# Designing a minibinder for an MpsC domain-containing protein

The target is the Na+-translocating membrane potential-generating system MpsC domain-containing protein from unclassified Bacillota.

Target sequence: MMRTKGQIEAEISQAILKFEKEHIGRGPEEIRAFVVADMIVVRERGVLTPAEIHLAATSDGKELIKQFRACLVQNSRMLLTSMIREITGRETVALHSDVCTSSGERVLVFCLDDDVDVLGERGKK

Starting binder sequence: SSVLSKKPPEEQTVDEKRQLFREVWDAQDEVVEEEGGADEELIIELIRFLMEYQMEYFQELQKQLAQ

Predicted structure:
């Protein structure tokens, strides 16, 4: 069944949230996915623990937190891209991430091998 | 208190690895709460442990899911 853009976005955010809670033990306070043609942007808020917020008060602590969060994404990359493939049918050709230690937000960007098929855009070529 | 497993990673099941990973995450929160601030050295040690351990955890998880 063809899905709307919003349905696909909800499936992605729910899958990532479930993954983070199951395998990391906690998830963000808010998560939202945006499908933009061949790109998926996932924005998460409230991703830092109180310990990480404490460490982020110094530049060395900020760097450690960014390294740690990047390692989490890199080492779970295959599982994350498998979830995207299951939902969209598209392969991920690049995955970018960054955490903002001052806001406690994280962004993930999945760059895909083709546009995501969405209901209402199928007639456009 | 120590939440680190004494069992080597290669002898742990995926579920045991997940539980240890969660315990170390939770230990971060306890250190901050107990100190009324933070024991920065302990927090750094816990984060470095998580960075090393999570690679083996996700590698084993990916292996199980590929079956």
């Amino acid at each position: 069944m063809m899905r709307t853009k919003g349905q696909i976005e909800a499936e992605i955010s729910q899958a990532i949230l479930k993954f983070e809670k199951e395998h990391i033990g906690r998830g963000p306070e808010e998560i939202r996915a945006f499908v933009v043609a061949d790109m998926i942007v996932v924005r998460e808020r409230g991703v830092l623990t109180p310990a990480e917020i404490h460490l982020a008060a110094t530049s060395d602590g900020k760097e450690l937190i960014k390294q740690f969060r990047a390692c989490l994404v890199q080492n779970s990359r295959m599982l994350l891209t498998s979830m995207i493939r299951e939902i969209t049918g598209r392969e991920t050709v690049a995955l970018h991430s960054d955490v903002c230690t001052s806001s406690g937000e994280r962004v993930l960007v999945f760059c895909l091998d083709d546009d995501v098929d969405v209901l209402g855009e199928r007639g456009k070529k | 208190s120590s939440v680190l497993s004494k069992k080597p990673p290669e002898e742990q099941t995926v579920d045991e690895k997940r539980q240890l990973f969660r315990e170390v995450w939770d230990a971060q929160d306890e250190v901050v709460e107990e100190e009324g601030g933070a024991d920065e050295e302990l927090i750094i040690e816990l984060i470095r442990f998580l960075m090393e351990y999570q690679m083996e955890y996700f590698q084993e998880l990916q292996k199980q899911l590929a079956q």

All structures and binding effects described here are computed predictions, and none is a measurement.

## Design 1

The starting binder is the current lead, and the model cannot place it reliably on the target, so its residues have no known partners. What does M51->R + Y57->D + F58->M do in its second helix?

Prediction: The design ranks lower. Its placement is also uncertain, so contacts cannot explain why.

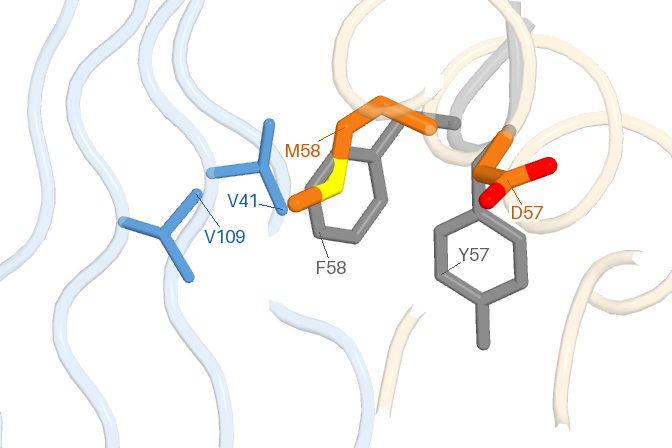
F58->M and Y57->D near target V41 and V109, with the old binder overlaid on the new pose (old side chains gray, new ones orange, target residues blue). Throughout, dashed lines are the polar contacts of just the one model drawn; the text counts only contacts that most of the models share.

## Design 2

How does I44->T + M55->P + F58->R fare, at three second-helix positions with no established contacts?

Prediction: The calculation disfavors it, and no dependable binding mode emerges. Proline may disrupt the helix, though its effect is not isolated.

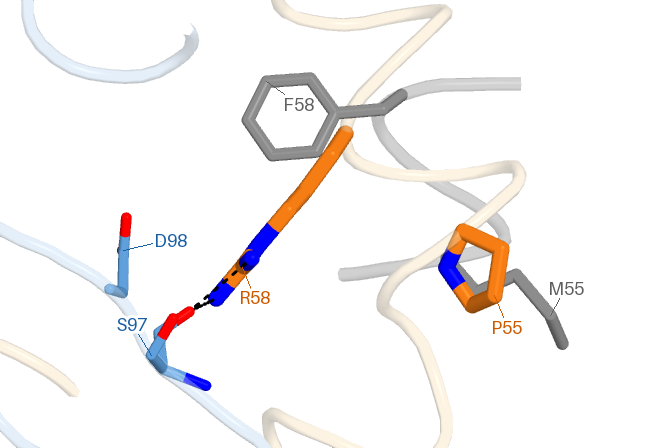
F58->R and M55->P near target S97 and D98, with the old binder overlaid on the new pose.

## Design 3

Binder M55 and Q62, in the same helix, also lack assigned partners. What follows from M55->L + Q62->M?

Prediction: The rank is essentially unchanged, and the docking remains unresolved. The starting binder stays.

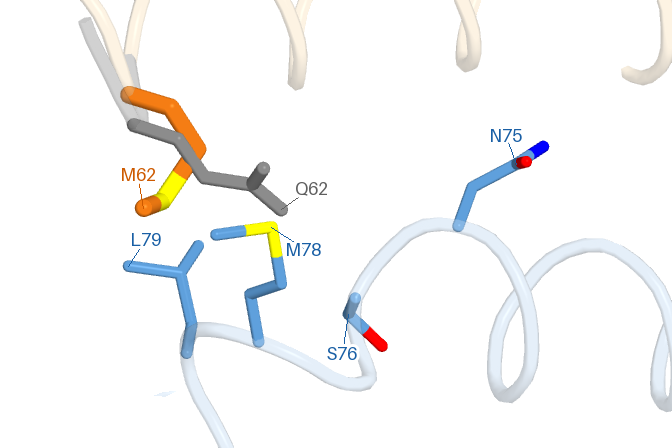
Q62->M with target N75, S76, M78 and L79.

## Design 4

R48->Y + L50->R + Y57->F moves a positive charge along the second helix and adds an aromatic ring, again where contacts are unknown. Does it help?

Prediction: This combination ranks lower, with no trustworthy interface to suggest a cause.

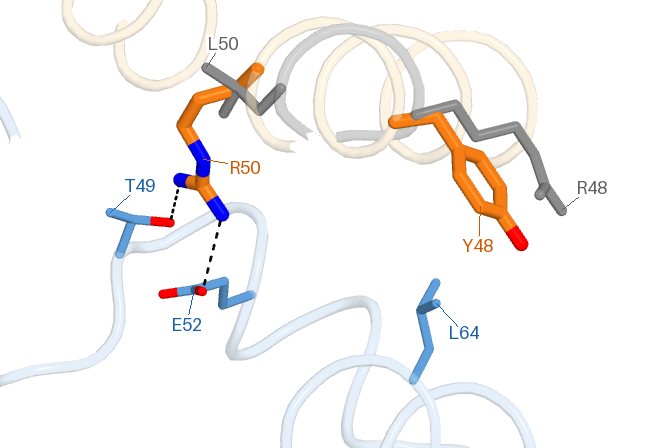
L50->R and R48->Y near target T49, E52 and L64, with the old binder overlaid on the new pose.

## Design 5

What if Y57->R + L65->D puts charges in place of two largely hydrophobic second-helix residues, neither with a known partner?

Prediction: The pair is disfavored by the calculation. The binder's position stays too uncertain to give a reason.

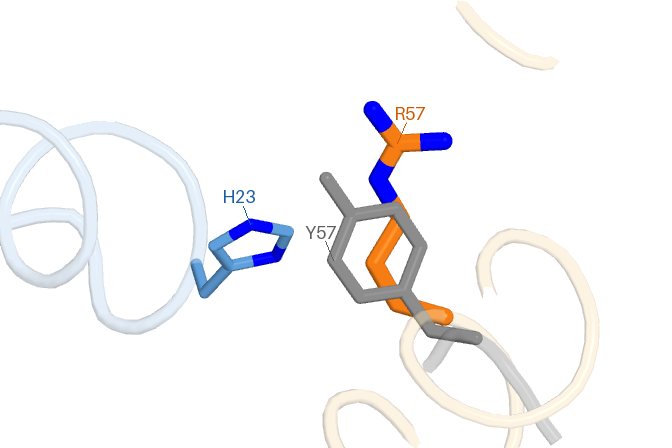
Y57->R with target H23.

## Design 6

I43->L + R48->Q + Q54->F removes a charge and adds a ring in the second helix, where the old contacts are undefined. How does it compare?

Prediction: It ranks far higher and becomes the current lead, now with a defined interface. Binder F54 nestles against target I24, F68 and L72. Binder L43 meets target A51, H54 and L55, while binder Q48 grazes target L64. Burying a ring in a hydrophobic patch plausibly anchors the helix, but the three mutations share the credit.

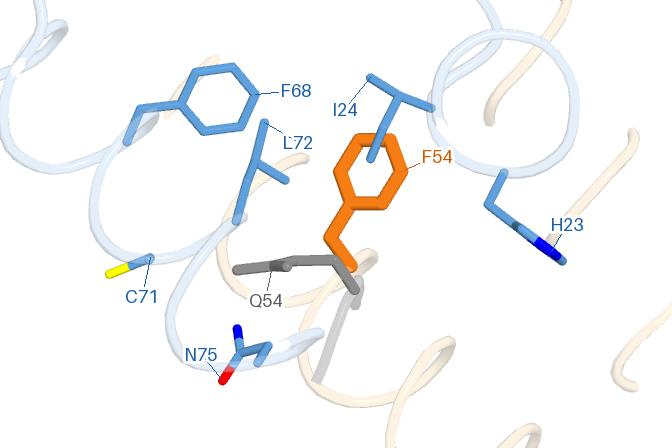
Q54->F with target H23, I24, F68, C71, L72 and N75.

## Design 7

Binder E11 sits in a loop and F21 in the first helix, neither in steady contact with the target. What comes of E11->D + F21->I?

Prediction: The calculation strongly favors the pair, and it joins the current lead. Binder D11 has no steady partner, and I21 only brushes target H23 and I24. Elsewhere, binder R22 gains a hydrogen bond to the target K21 backbone, and binder W25 and D26 engage target R26 through packing and a salt bridge, respectively. Binder L43 leaves target H54. The benefit may be indirect, from a better-seated first helix.

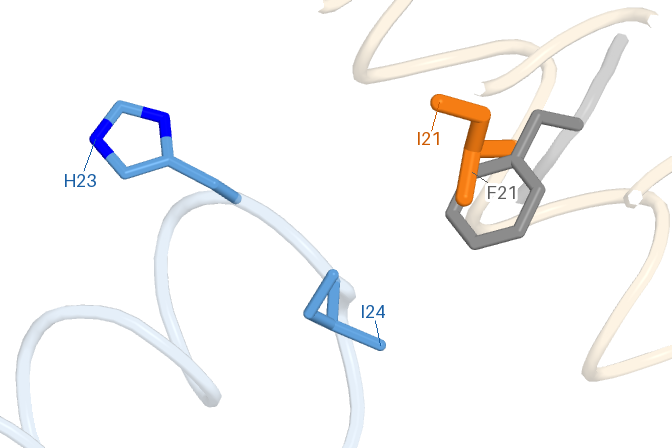
F21->I with target H23 and I24.

## Design 8

The binder's loop residue E34 has no lasting target contact, and its M55 rests on target N75. Does E34->R + M55->L matter?

Prediction: The design ranks about level and is not adopted. Binder R34 stays clear of the target, while leucine keeps the N75 contact, apparently doing methionine's job.

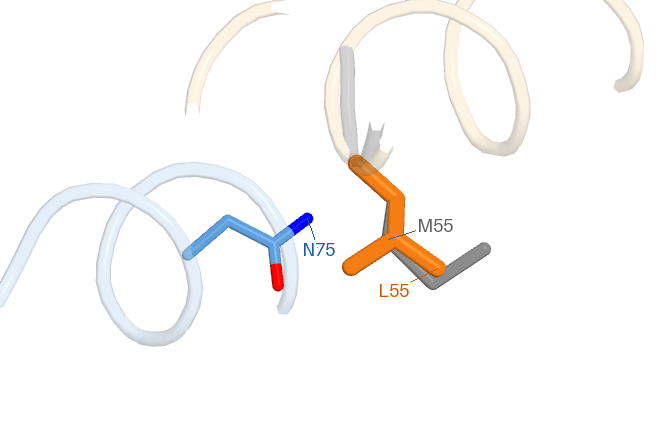
M55->L with target N75.

## Design 9

In the second helix, binder I47 lies against target L64, I65 and F68, and binder L50 against that same F68. How does the conservative I47->L + L50->M fare?

Prediction: It ranks lower. Both new side chains reach target F68, but binder L47 misses target I65. Binder A38 picks up target H54 as G37 loses its hydrogen bond and E40 its packing there, and binder R22 releases the target K21 backbone. Side-chain shape seems to matter here as well as hydrophobicity.

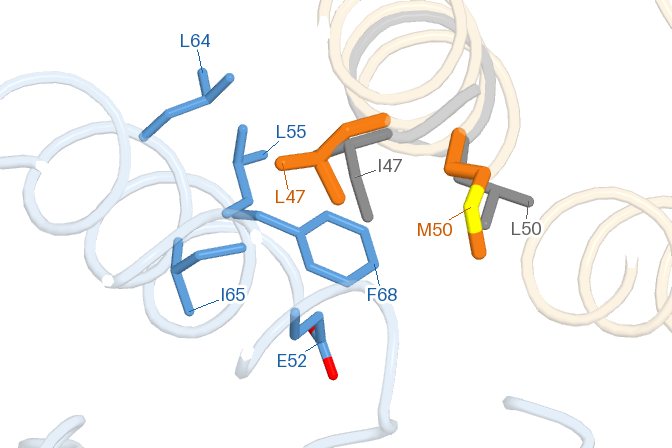
I47->L and L50->M with target E52, L55, L64, I65 and F68.

## Design 10

Binder Q28, in the first helix, hydrogen-bonds to target T49 and touches A51. Binder Q59, in the second, has no steady partner. What does Q28->M + Q59->K do?

Prediction: The calculation favors it, and both mutations pass into the current lead. Binder M28 keeps target A51 without the hydrogen bond, and K59 remains free. Binder W25 gains target E52 and binder A38 gains target H54, although binder G37, L43 and I44 each lose a contact. Methionine may suit the nonpolar alanine surface, but the contacts do not clearly explain the gain.

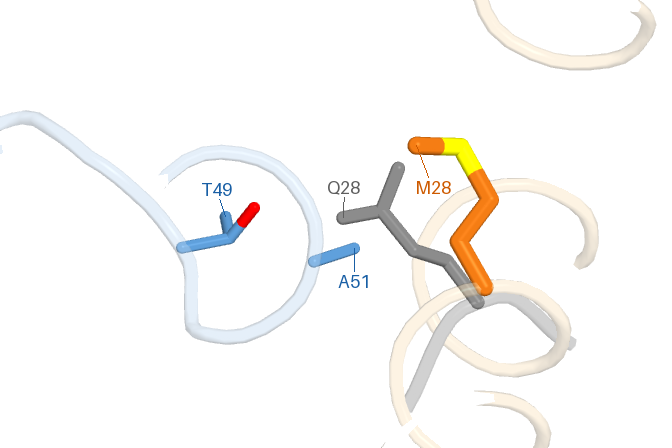
Q28->M with target T49 and A51.

## Design 11

Neither E45 nor Q48, in the binder's second helix, holds a steady target contact in the current lead. What is the effect of E45->K + Q48->K?

Prediction: The rank hardly moves, so the current lead stays. Binder K48 leans on target L64 and K45 finds no partner, suggesting tolerant positions at the interface's edge.

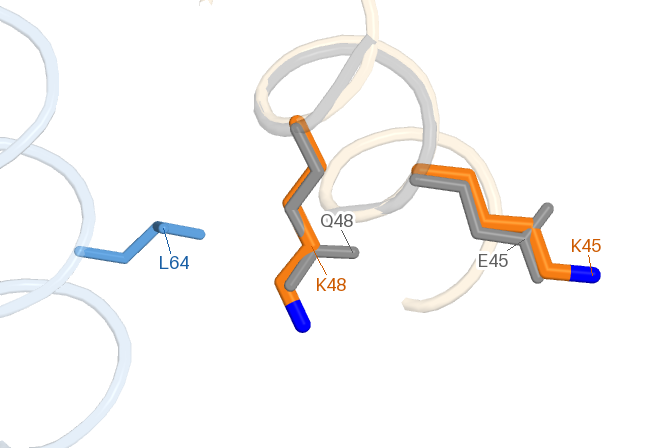
Q48->K and E45->K with target L64.

## Design 12

In the first helix, binder R18 forms a salt bridge with target E22, and binder M28 covers target A51. How does R18->Y + M28->V rank?

Prediction: Far lower. Binder Y18 touches target E22 and H23 and hydrogen-bonds to the K21 backbone, but cannot form a salt bridge. Binder V28 scarcely reaches target A51, and binder R22 and E40 lose hydrogen bonds. The missing charge, the shorter side chain or both could be responsible.

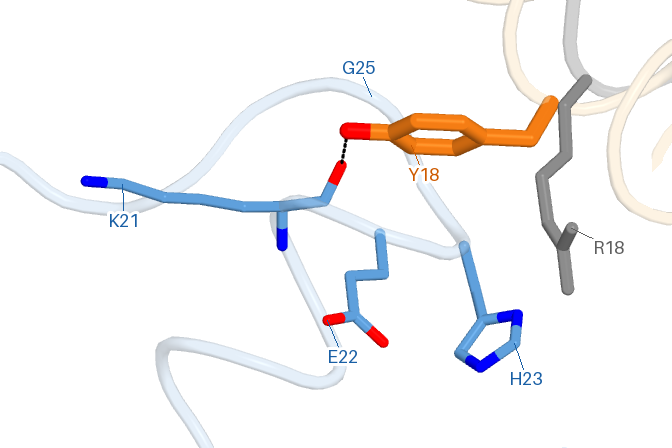
R18->Y with target K21, E22, H23 and G25.

## Design 13

Binder E40, early in the second helix, lies against target H54 and hydrogen-bonds to it, while binder L50 contacts target F68. What happens with E40->L + L50->I?

Prediction: The calculation disfavors the change. Binder L40 shifts to target L55 with no hydrogen bond, and binder I50 keeps target F68. Some packing appears elsewhere, but binder M28, A38 and M51 lose target A51, H54 and Q67, respectively. Losing a polar link may be costly, as may a β-branched residue at position 50.

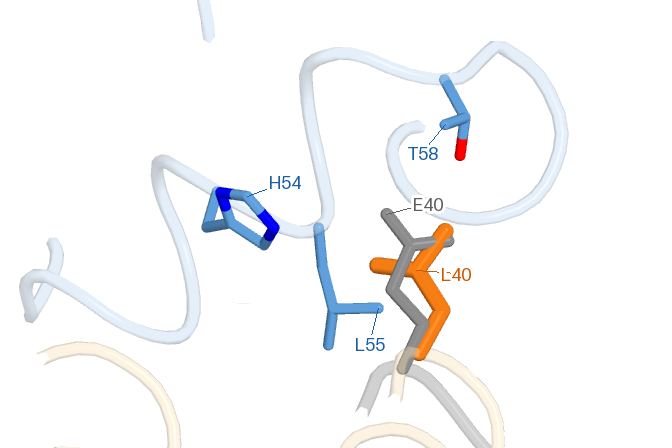
E40->L with target H54, L55 and T58.

## Design 14

Binder R22 hydrogen-bonds to the backbone of target K21 and E22, and binder E40 to target H54. What does R22->Y + E40->Y bring?

Prediction: The result is roughly a tie, and neither mutation is kept. Binder Y22 retains the bond to target E22 and touches G25. Binder Y40 lies along target H54 and L55, hydrogen-bonding to the L55 backbone and T58. The new contacts may simply offset the old.

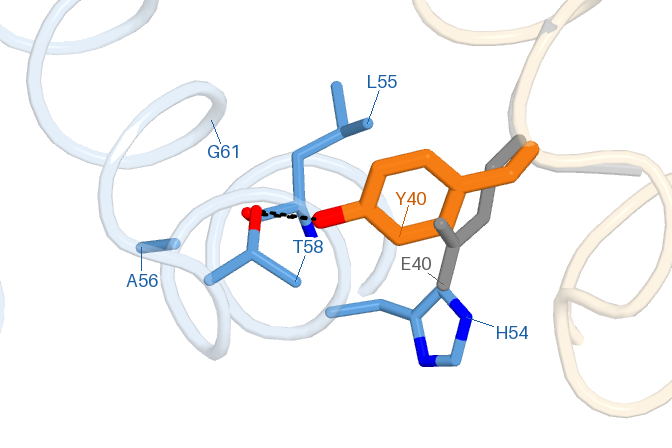
E40->Y with target H54, L55, A56, T58 and G61.

## Design 15

E40->R + Q48->L reverses the charge of the binder residue bonded to target H54 and makes an unengaged position hydrophobic. How does it fare?

Prediction: The calculation is about neutral, leaving the current lead in place. Binder R40 hydrogen-bonds to target T58 and the backbone of H54 and L55, while binder L48 skims target L64. Since glutamate, tyrosine and arginine all serve at position 40, hydrogen bonding may count for more than charge.

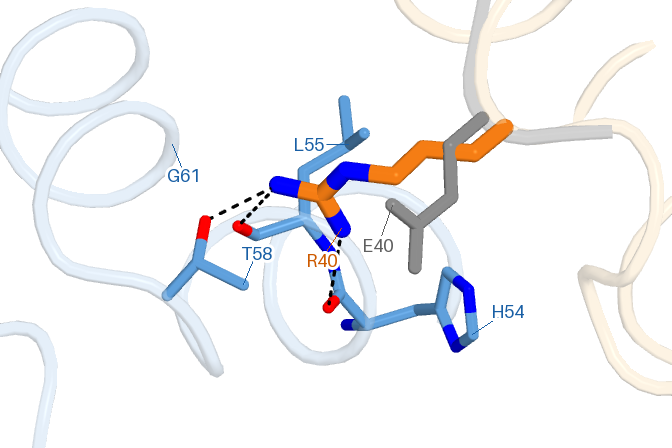
E40->R with target H54, L55, T58 and G61.

## Design 16

Binder M28 touches target A51, and binder F54 sits among target I24, F68 and L72. What does the more polar M28->E + F54->Q do?

Prediction: It is strongly disfavored by the calculation. Binder Q54 keeps only target L72, and binder E28 makes glancing contact with target T49 and A51. Binder W25, A38 and I47 also lose packing. Emptying the hydrophobic patch is a likely cause, though the new charge may contribute.

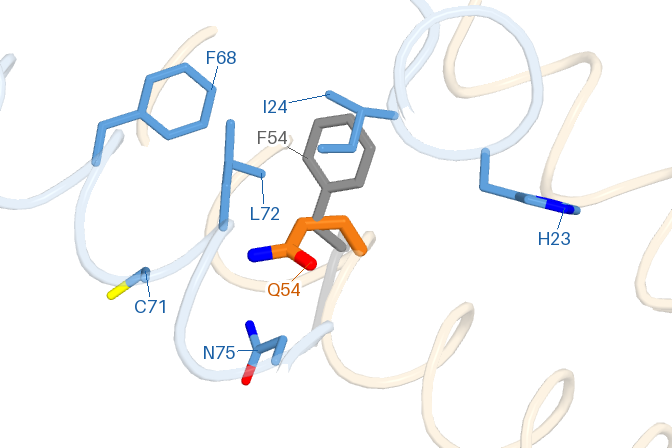
F54->Q with target H23, I24, F68, C71, L72 and N75.

## Design 17

Along the second helix, binder I44 touches target L64 and binder Q62 touches target L79. Does I44->E + Q62->M shift the ranking?

Prediction: Not appreciably, and the current lead stands. Binder E44 still meets target L64, and binder M62 reaches target M78 as well as L79. Both positions may be peripheral, or their effects may cancel.

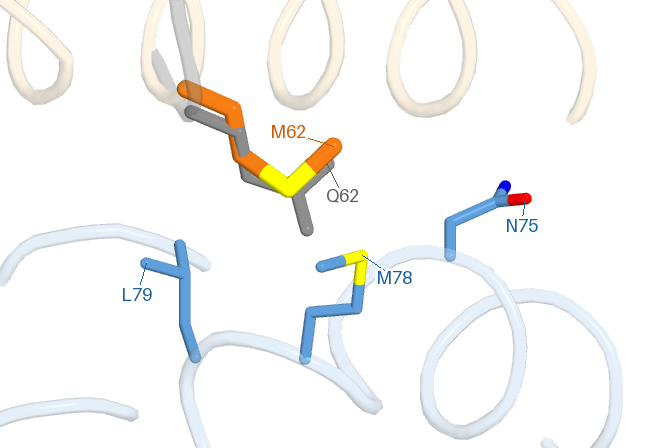
Q62->M with target N75, M78 and L79.

## Design 18

Binder W25 hydrogen-bonds to the target I24 backbone and contacts target R26, T49, E52 and F68. Binder F54 meets target I24, F68 and L72, and binder F58 meets target F19, H23, I24, N75, S76 and L79. What follows from W25->L + F54->L + F58->Y?

Prediction: The design ranks far lower. Binder L25 retains only target R26, and binder L54 and Y58 both lose target I24. The leucines probably leave space that the rings filled, although no single mutation can be blamed.

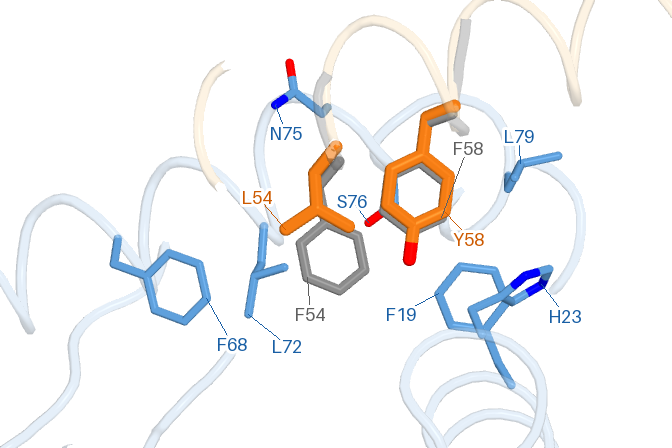
F58->Y and F54->L with target F19, H23, F68, L72, N75, S76 and L79.

## Design 19

Binder R22 bonds to the backbone of target K21 and E22, while binder F54 occupies the target's I24, F68 and L72 patch. How does R22->M + F54->Y compare?

Prediction: It ranks about the same and is not carried forward. Binder M22 trades the hydrogen bonds for contact with target G25, and binder M28 slips off target A51. Binder Y54 preserves the ring's packing and adds a hydrogen bond to the target I24 backbone, suggesting that either aromatic residue fits.

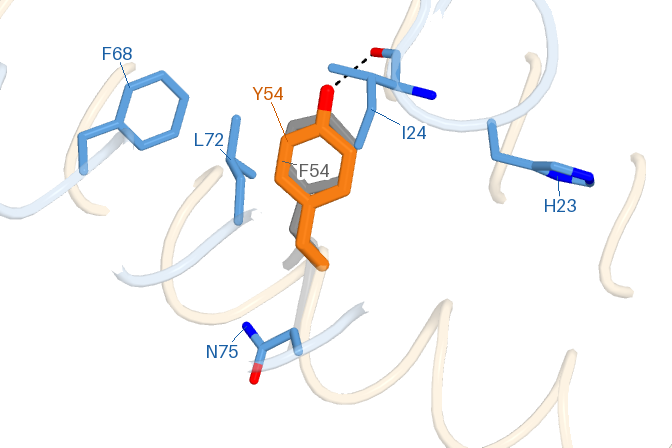
F54->Y with target H23, I24, F68, L72 and N75.

## The best design

Design 10 is the best overall. It carries E11->D + F21->I + Q28->M + I43->L + R48->Q + Q54->F + Q59->K and ranks far higher than the start, with a confidently modelled interface.

Final binder sequence: SSVLSKKPPEDQTVDEKRQLIREVWDAMDEVVEEEGGADEELLIELIQFLMEYFMEYFKELQKQLAQ

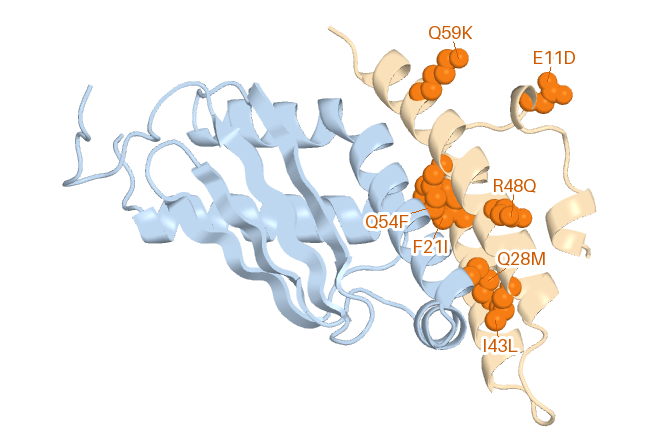
The whole final complex, with the target pale blue, the binder pale orange and side chains that differ from the start as orange spheres.

## What this target wants from a binder

The predictions favor an aromatic core around target I24 and F68. It consists of phenylalanine or tyrosine at binder position 54, W25 with its backbone hydrogen bond, and F58 reaching toward target F19 and L79. Binder L43, I47, L50 and M51 extend the hydrophobic face across target L55, L64, I65 and F68, while binder M28 covers target A51.

Around that core, the favored design pairs binder R18 with target E22, and binder D26 and D29 with target R26. Binder position 40 appears to suit a hydrogen-bonding side chain near target H54. Positions 22, 34, 44, 45, 48, 55 and 62 tolerate the substitutions tried in the docked binder.

The predictions argue against removing the rings at binder positions 25 and 54, losing the charge at 18, putting a short or acidic residue at 28, using leucine at 40, or reshaping 47 and 50. Each warning comes from combined mutations, so the individual contributions remain inferences.